The surface that this binder covered ran from a short helix on the target, along a proline-rich loop, and through a strand into a second loop. It offered hydrophobic side chains, exposed backbone groups, and an arginine next to a histidine. The target was a MaoC-like domain-containing protein from Aspergillus, and the binder was a helical minibinder of 92 residues. All structures and outcomes here come from computational predictions of the interface, not from measurements.

Target sequence: MTEGIFAIKAEKIKNHAAKAWAEVKPLADVLPRPRHGPLAPFFGTPECDTVLKMALDEYLQKPSTPEFRSHLRVSGHIAFPGVVATGQTTTILVPLQVIGEVNVGPVRIDLEHHYNILSLCDVEVSEGGKMVALVVSNIPAQ

Starting binder: SIGVKFPKDMTNDERAEKLHKILDEAESDEVIDKLADEAFDELTELFKDEGNPLKALLNFVNVFRVDAEKEGDEKSIKFAEKLMKKIKEKMN

Predicted complex (target, then binder):
């Protein structure tokens, strides 16, 4: 099993993420900051599901089955300024919007990449910053 | 009438906080039900721009509900559930 945080530059996934952002922006822009932490969940659009499947299949190096995907957690989140830890299982993070400095562990997040997170780490959003992202988590060790 | 009003220059953080304050003072289930109806009308109008206003409202209320559940705030949970039910009925 490999540990680490891997920035993946996949042009097709980036382009679909930009399309997803156009649909998500009005849904995400209405969200208030939660009182009990920096993460606000949102219900995505069908394009969000497409983006996450593409990123998952890239990680797996093969098409995922509906049965495999049914056991995963899929979510959209806004990360407001603050710190939150990822889980123990593999997480795939596809950023849709990044304002200011946002880091996953030692890696700075930008919109040119998506991120395969194979180790427990902190996501940190700087004061004045914000990230909107799509996340697939609870991915079994490959 | 409860008088739920959200000035256009109020942020959504401020709107959520105002709802919490109004709910802190609610004294009955009937007041909570009326607040949910008034909030639906006010927030739907605010979110009526392009896209899907009802889905945007659902997302707003879901964050409010998650916070209320973490706090054990039964009045806010009831409000959010009533509002989410109304939103879902209108989406069908």
């Amino acid at each position: 099993m490999t540990e680490g945080i891997f920035a993946i530059k996949a042009e097709k996934i980036k382009n679909h993420a930009a399309k997803a952002w156009a649909e998500v922006k009005p849904l995400a822009d209405v969200l208030p900051r939660p009182r009990h932490g920096p993460l606000a969940p949102f219900f995505g659009t069908p394009e969000c599901d497409t983006v996450l499947k593409m990123a998952l299949d890239e990680y797996l190096q093969k098409p995922s089955t509906p049965e495999f995907r049914s056991h995963l957690r899929v979510s959209g989140h806004i990360a407001f300024p603050g710190v939150v830890a990822t889980g123990q299982t593999t997480t795939i993070l596809v950023p849709l919007q990044v304002i200011g400095e946002v880091n996953v562990g030692p890696v700075r997040i930008d919109l040119e990449h998506h991120y395969n997170i194979l180790s427990l780490c902190d996501v940190e959003v700087s004061e004045g910053g914000k990230m909107v992202a799509l996340v697939v988590s609870n991915i079994p060790a490959q | 009438s409860i008088g739920v009003k959200f000035p256009k220059d109020m942020t959504n953080d401020e709107r959520a906080e105002k709802l919490h304050k109004i709910l802190d003072e609610a004294e009955s289930d009937e007041v909570i039900d009326k607040l949910a109806d008034e909030a639906f009308d006010e927030l739907t109008e605010l979110f009526k721009d392009e896209g899907n206003p009802l889905k945007a409202l659902l997302n707003f209320v879901n964050v409010f509900r998650v916070d209320a559940e973490k706090e054990g705030d039964e009045k806010s949970i009831k409000f959010a559930e009533k509002l989410m039910k109304k939103i879902k009925e209108k989406m069908n």

At the start, the binder's third helix lay along the site, reaching the target's Leu27, Val30 and Phe43 at one end and its Arg35 and His36 at the other. The first helix met the target between Val30 and Arg35. Each candidate was compared with the baseline, meaning the best design up to that point. Mutations always refer to the binder.

## Candidate 1: Leu23 to Met

Changing Leu23 to Met in the first helix made the modelled interaction much stronger. Neither side chain had a steady contact with the target. Elsewhere, the binder's Asp67 began to pack against the target's His36, and its Met84 against the target's Phe43. The more flexible methionine may have let the helices settle differently, though that is an inference. Met23 entered the baseline.

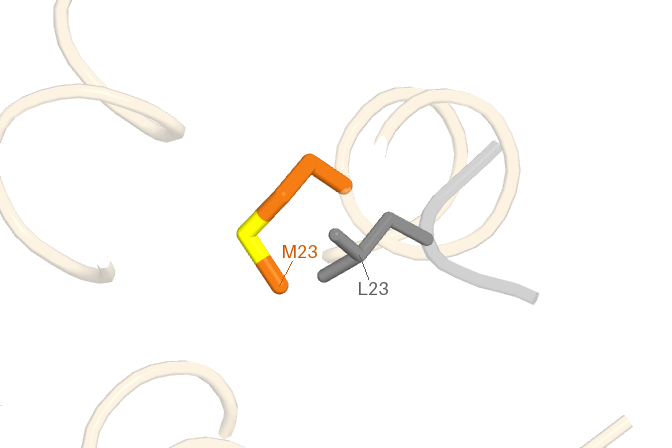
Leu23 to Met, with the old side chain in gray and the new one in orange; target residues are blue in the close-ups, but none is near enough to appear here. Dashes in these pictures mark polar contacts in a single prediction; a bond that most other predictions lack is treated as absent in the text.

## Candidate 2: Glu17 to Ile, Asn52 to Glu, Glu71 to Arg

This candidate combined Glu17 to Ile, Asn52 to Glu and Glu71 to Arg, and it ranked far worse. The complex could not be placed reliably, so its new contacts are unknown. Both original glutamates had formed salt bridges with the target's Arg35, and Glu71 had also hydrogen-bonded to its His36. Loop residue Asn52 had only grazed the target's Leu27. Removing those negative charges and adding a positive one near Arg35 is a plausible cause, but the mutations cannot be separated.

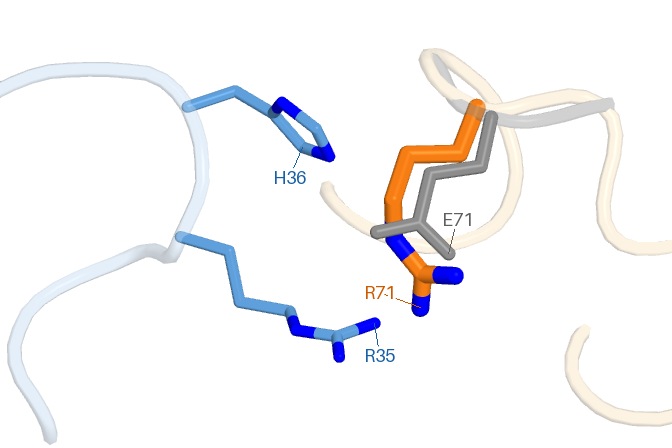
Glu71 to Arg beside the target's Arg35 and His36, with the variant laid onto the earlier design's pose.

## Candidate 3: His20 to Trp

With His20 changed to Trp in the first helix, the design ranked better. Both rings packed against the target's Arg35, but tryptophan offers a broader aromatic face, which probably suited the flat, positively charged end of the arginine. The binder's Asp13 also gained packing on the target's Pro32, and its Asp67 a hydrogen bond to the backbone of the target's His36. Trp20 was carried forward.

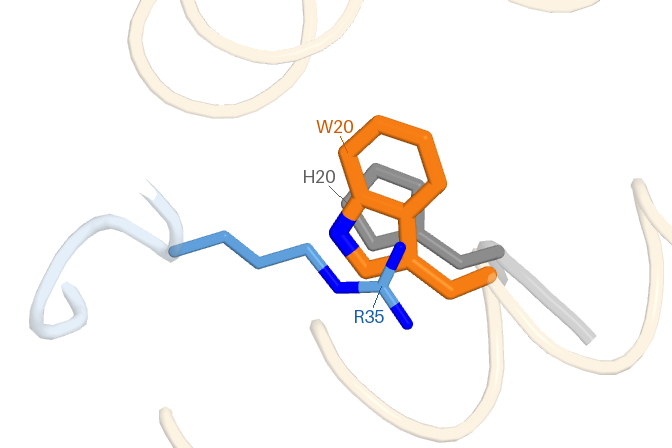
His20 to Trp, shown with the target's Arg35.

## Candidate 4: Leu58 to Val

Leu58 to Val, in the third helix, left the modelled interaction much weaker. Valine still packed on the target's Phe43, as leucine had. The losses came elsewhere: the binder's Glu17, Glu50 and Ala56 lost contact with the target's Arg35, Val30 and Leu27, respectively. Valine branches close to the backbone and fits helices less comfortably, so it may have disturbed how this one sat.

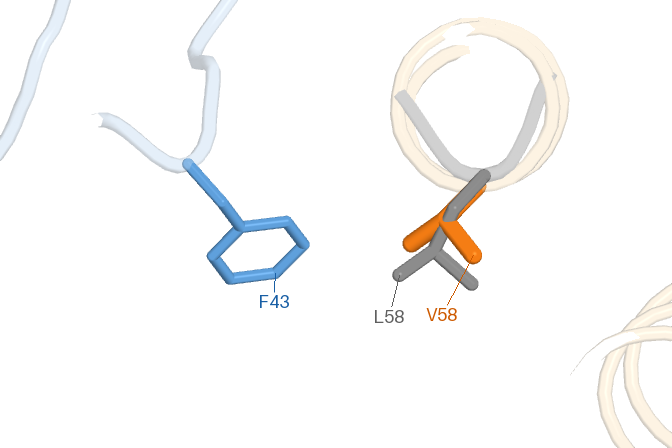
Leu58 to Val, shown with the target's Phe43.

## Candidate 5: Phe60 to Leu

Replacing Phe60 with Leu in the same helix gave a far worse ranking. The phenylalanine had rested on the target's Pro32, whereas leucine merely brushed its Val30 and Leu31. The binder's Asn59 picked up a contact with Leu31, but other packing on the target's Leu27 and Val30 fell away. Aromatic rings pair well with proline, and the smaller leucine apparently could not fill that role.

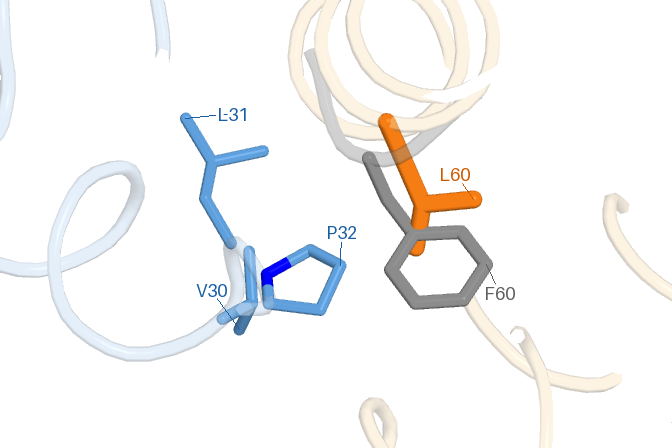
Phe60 to Leu, shown with the target's Val30, Leu31 and Pro32.

## Candidate 6: Ile22 to Ala, Asn59 to Tyr, Val63 to Tyr

Together, Ile22 to Ala, Asn59 to Tyr and Val63 to Tyr weakened the modelled interaction sharply. Both tyrosines kept the old contacts and added more, with Tyr59 reaching the target's Leu27 and Leu31, and Tyr63 hydrogen-bonding to the backbone of its Arg33. Position 22 had no steady target contact either way.

Meanwhile, the binder lost its links from Glu17 to the target's Arg35, from Lys55 to Gly44 and from Ala56 to Leu27. The bulky rings may have shifted the fit, or alanine may have loosened the binder's own packing. Either way, touching more of the target did not guarantee a better design.

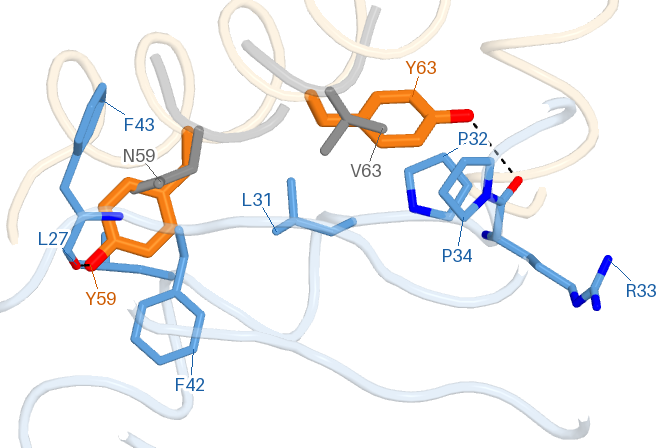
Asn59 to Tyr and Val63 to Tyr, shown with target residues including Leu27, Leu31, Arg33 and Phe43.

## Candidate 7: Glu50 to Leu

Glu50 to Leu, in the second helix, left the ranking about where it was. The glutamate had packed on the target's Val30, while leucine only skimmed Pro26 and Val30, perhaps too lightly for its hydrophobicity to help. The salt bridge from the binder's Glu17 to the target's Arg35 also disappeared, at no evident cost. The baseline kept Glu50.

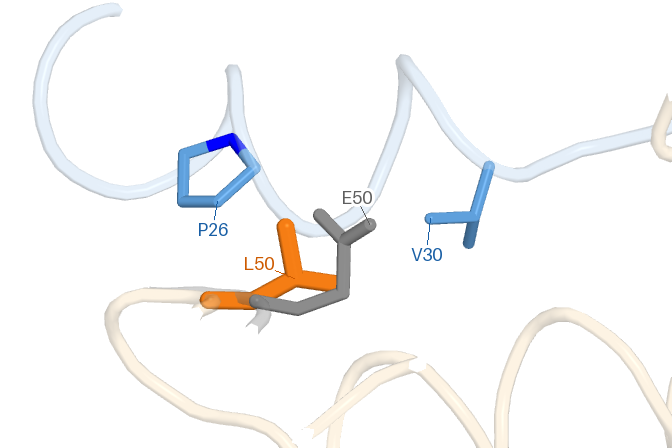
Glu50 to Leu, shown with the target's Pro26 and Val30.

## Candidate 8: Gly3 to Asn, Glu27 to Lys, Asn52 to Leu

The modelled interaction got stronger with the loop mutations Gly3 to Asn, Glu27 to Lys and Asn52 to Leu. Only position 52 had a steady target contact, which moved from the target's Leu27 to its Val30, a natural hydrophobic partner for leucine. The binder's Asn12 also switched its hydrogen bond from the backbone of the target's Val30 to that of Asp29, and gained packing on Leu31 and Pro32. Leu52 may have contributed, but it was never tested alone. All three mutations joined the baseline.

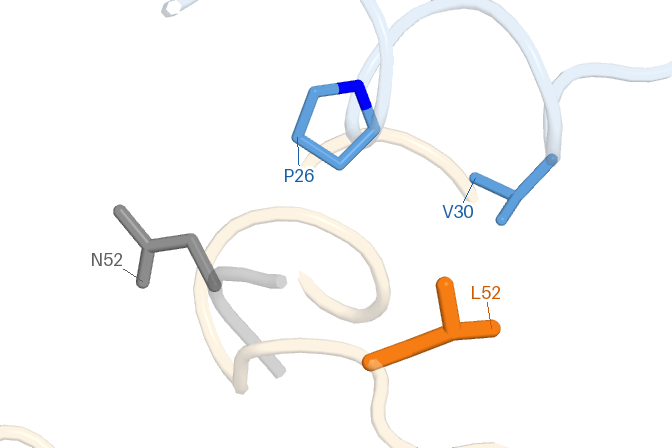
Asn52 to Leu near the target's Pro26 and Val30, with the old binder laid onto the new pose.

## Candidate 9: Glu17 to Asp

Shortening Glu17 to Asp made no real difference to the ranking. Aspartate kept the negative charge but lost the salt bridge to the target's Arg35, presumably for lack of reach. This bridge therefore looked dispensable, at least while the binder's Glu71 was there to pair with the same arginine. Glu17 stayed.

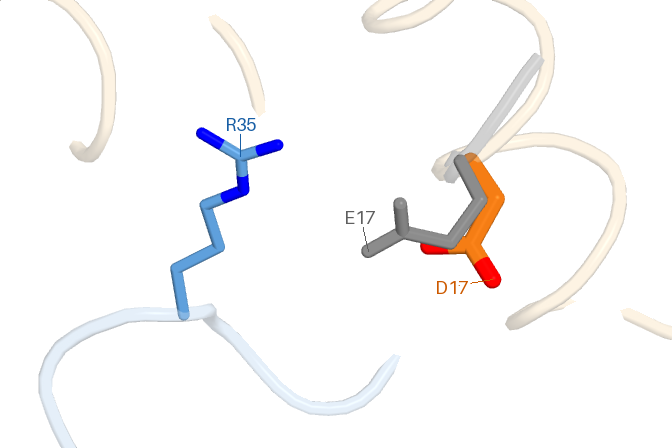
Glu17 to Asp, shown with the target's Arg35.

## Candidate 10: Trp20 to Arg, Val66 to Leu, Glu71 to Asp

A design carrying Trp20 to Arg, Val66 to Leu and Glu71 to Asp ranked far below the baseline. In the third helix, Leu66 packed on the target's Pro41, which valine had hardly reached, and Asp71 preserved the glutamate's bonds to the target's Arg35 and His36. Arg20 still lay against Arg35, but now brought like charges together. Repulsion was the likeliest explanation, although this candidate alone could not establish it.

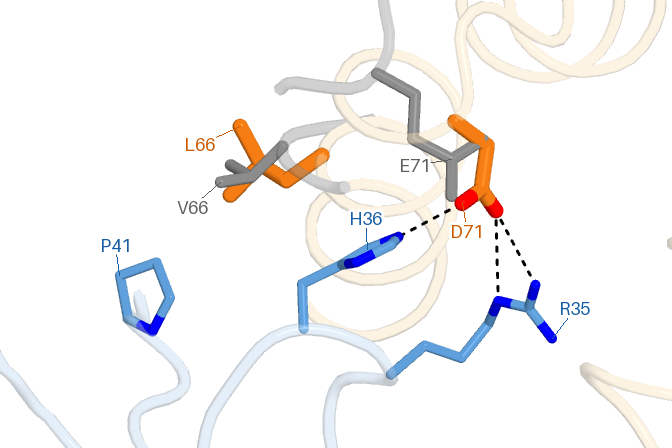
Glu71 to Asp and Val66 to Leu, shown with the target's Arg35, His36 and Pro41.

## Candidate 11: Lys55 to Ala, Leu58 to Met, Asp67 to Pro

Lys55 to Ala, Leu58 to Met and Asp67 to Pro, all in the third helix, produced a far worse ranking. The prediction found no dependable binding position. In the baseline, Lys55 had contacted the target's Leu27 and Gly44, Leu58 had packed on its Phe43, and Asp67 had hydrogen-bonded to the backbone of its Arg35 and His36. Proline cannot reproduce the aspartate's bonds and tends to kink a helix when placed mid-way, making it a suspect, though the mutations were not separated.

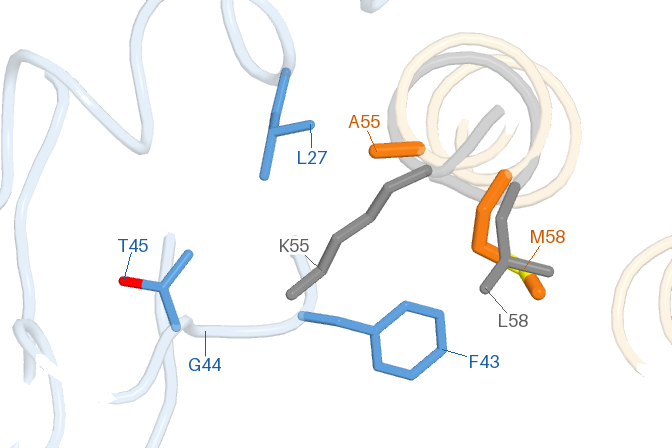
Lys55 to Ala and Leu58 to Met near the target's Leu27, Phe43, Gly44 and Thr45, with the variant laid onto the earlier design's pose.

## Candidate 12: Leu58 to Glu

After Leu58 was changed to Glu, the modelled interaction was essentially unchanged. Glutamate still packed on the target's Phe43, although the binder's Met84 lost that contact and its Lys55 lost the hydrogen bond to the target's Gly44. Set beside the valine result, this suggested that a helix-friendly shape mattered more here than hydrophobicity. Leu58 was retained.

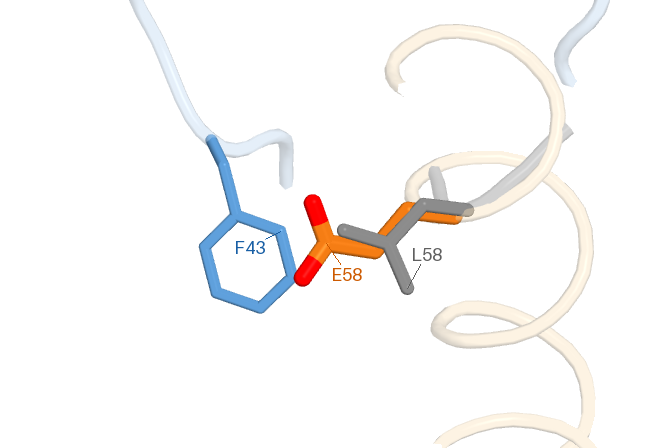
Leu58 to Glu, shown with the target's Phe43.

## Candidate 13: Trp20 to Arg

On its own, Trp20 to Arg made the modelled interaction much weaker. As in candidate 10, a positive charge replaced the aromatic face against the target's Arg35. The binder's Asn12 also lost its hold on the target's Asp29 and Leu31, returning its hydrogen bond to the backbone of Val30. This mutation was thus enough for a large drop, probably through both repulsion and the loss of the ring.

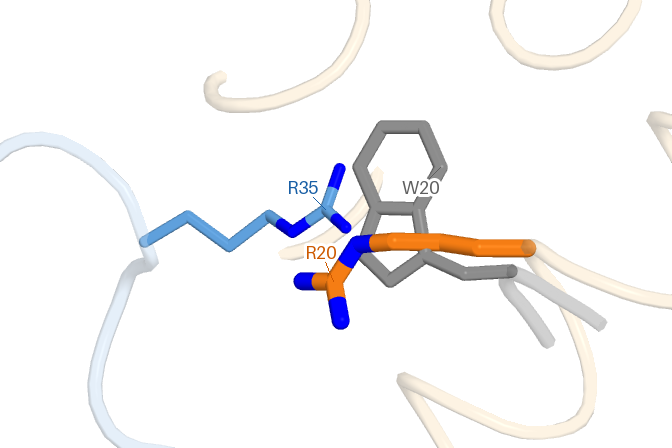
Trp20 to Arg, shown with the target's Arg35.

## Candidate 14: Asp67 to Tyr

The ranking became far worse when Asp67 was changed to Tyr. Tyrosine packed on the target's Arg35 and His36, but gave up the hydrogen bonds to their backbone and the contact with Pro34. The binder's Glu71 lost its salt bridge to Arg35 as well. A compact carboxylate seemed to suit this loop, where a large ring may have crowded its neighbor.

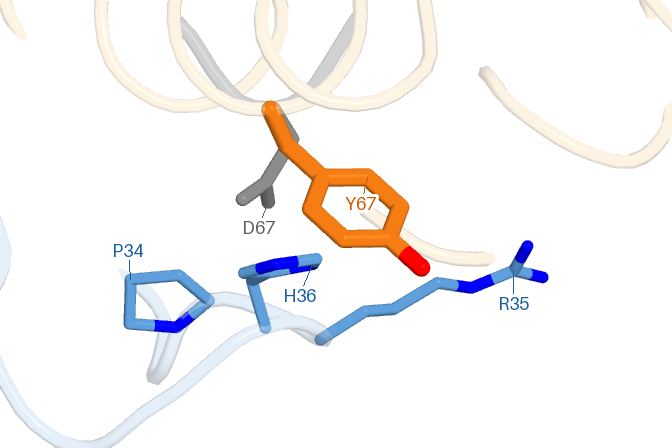
Asp67 to Tyr, shown with the target's Pro34, Arg35 and His36.

## Candidate 15: Lys55 to Pro

Lys55 to Pro ranked about level with the baseline. Proline made only glancing contact with the target's Leu27 and no hydrogen bond to its Gly44, and the binder's Asn59 stopped packing on the target's Phe43. Position 55 lies near the start of the third helix, where proline is more easily accommodated, which may explain the tolerance. It was not adopted.

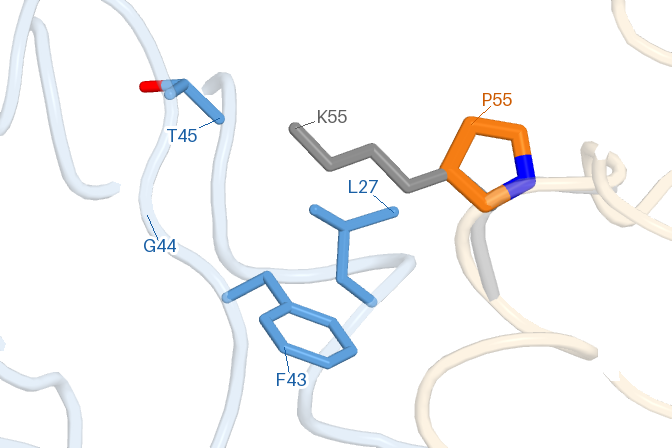
Lys55 to Pro, shown with the target's Leu27, Phe43, Gly44 and Thr45.

## Candidate 16: Lys55 to Gly

Removing the side chain with Lys55 to Gly left the modelled interaction about as strong as before. The same contacts faded as with proline, leaving just a light touch on the target's Leu27. With such different replacements tolerated, the lysine's contacts appeared to contribute little. The baseline stayed the same.

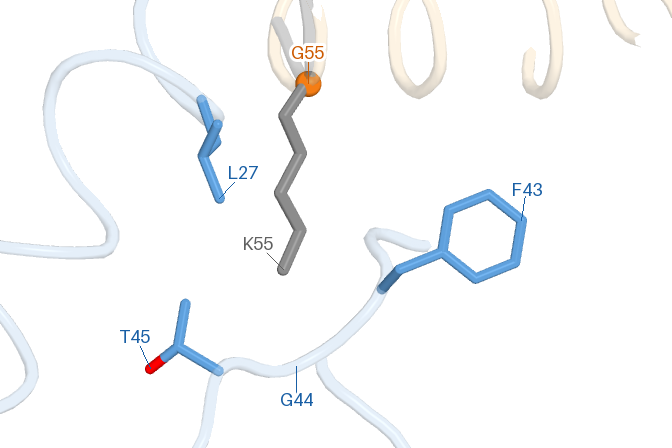
Lys55 to Gly, shown with the target's Leu27, Phe43, Gly44 and Thr45.

## Candidate 17: Ala56 to Ser

Ala56 to Ser, in the third helix, ranked neither clearly better nor worse. Serine kept the packing on the target's Leu27 and Val30 and added a hydrogen bond to the backbone of its Pro26. That bond may only have repaid the cost of taking a hydroxyl out of water. Ala56 remained.

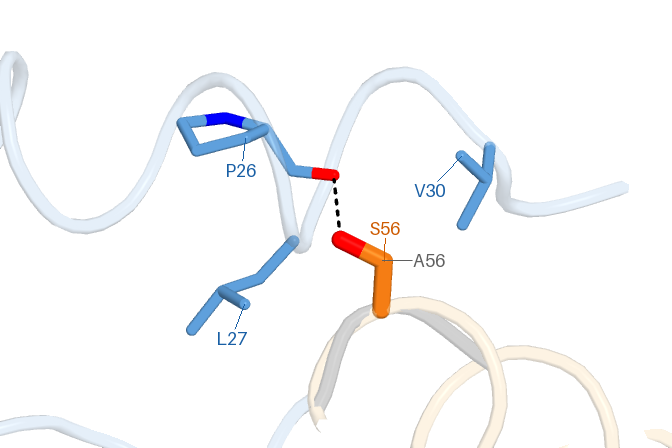
Ala56 to Ser, shown with the target's Pro26, Leu27 and Val30.

## What the predictions favor

The best design overall was candidate 8, which carried Gly3 to Asn, His20 to Trp, Leu23 to Met, Glu27 to Lys and Asn52 to Leu. It ranked far better than the start, and its interface was predicted with confidence.

Final binder: SINVKFPKDMTNDERAEKLWKIMDEAKSDEVIDKLADEAFDELTELFKDEGLPLKALLNFVNVFRVDAEKEGDEKSIKFAEKLMKKIKEKMN

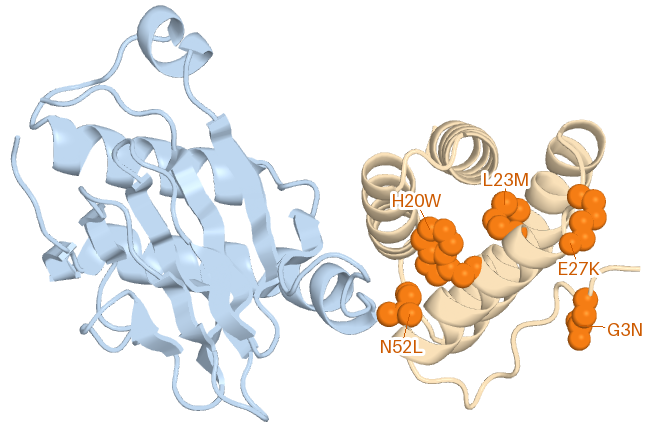
The whole final complex, with the target in pale blue, the binder in pale orange and the side chains that differ from the start as orange spheres.

Around the target's Arg35 and His36, the predictions favored a broad aromatic ring at binder position 20 and a small acidic side chain at 67 to bond with the loop's backbone. Glu71 supplied a complementary charge, though it was never varied alone, while the salt bridge from Glu17 was optional.

Along the target's hydrophobic stretch, they favored the ring of the binder's Phe60 on Pro32. The best design also had Val63 against that loop, Leu52 and Ala56 on the target's Val30, and Asn59 bonded to the backbone of its Phe43. Binder position 58 accepted leucine or glutamate, and positions 50, 55 and 56 tolerated the single substitutions tried. Away from the interface, methionine was strongly preferred to leucine at 23.

The changes to avoid, on these predictions, were a positive charge facing the target's Arg35, valine at binder position 58, leucine in place of the ring at 60, and a bulky aromatic at 67. Tyrosines at 59 and 63 and proline at 67 also called for caution, although they appeared only in combinations.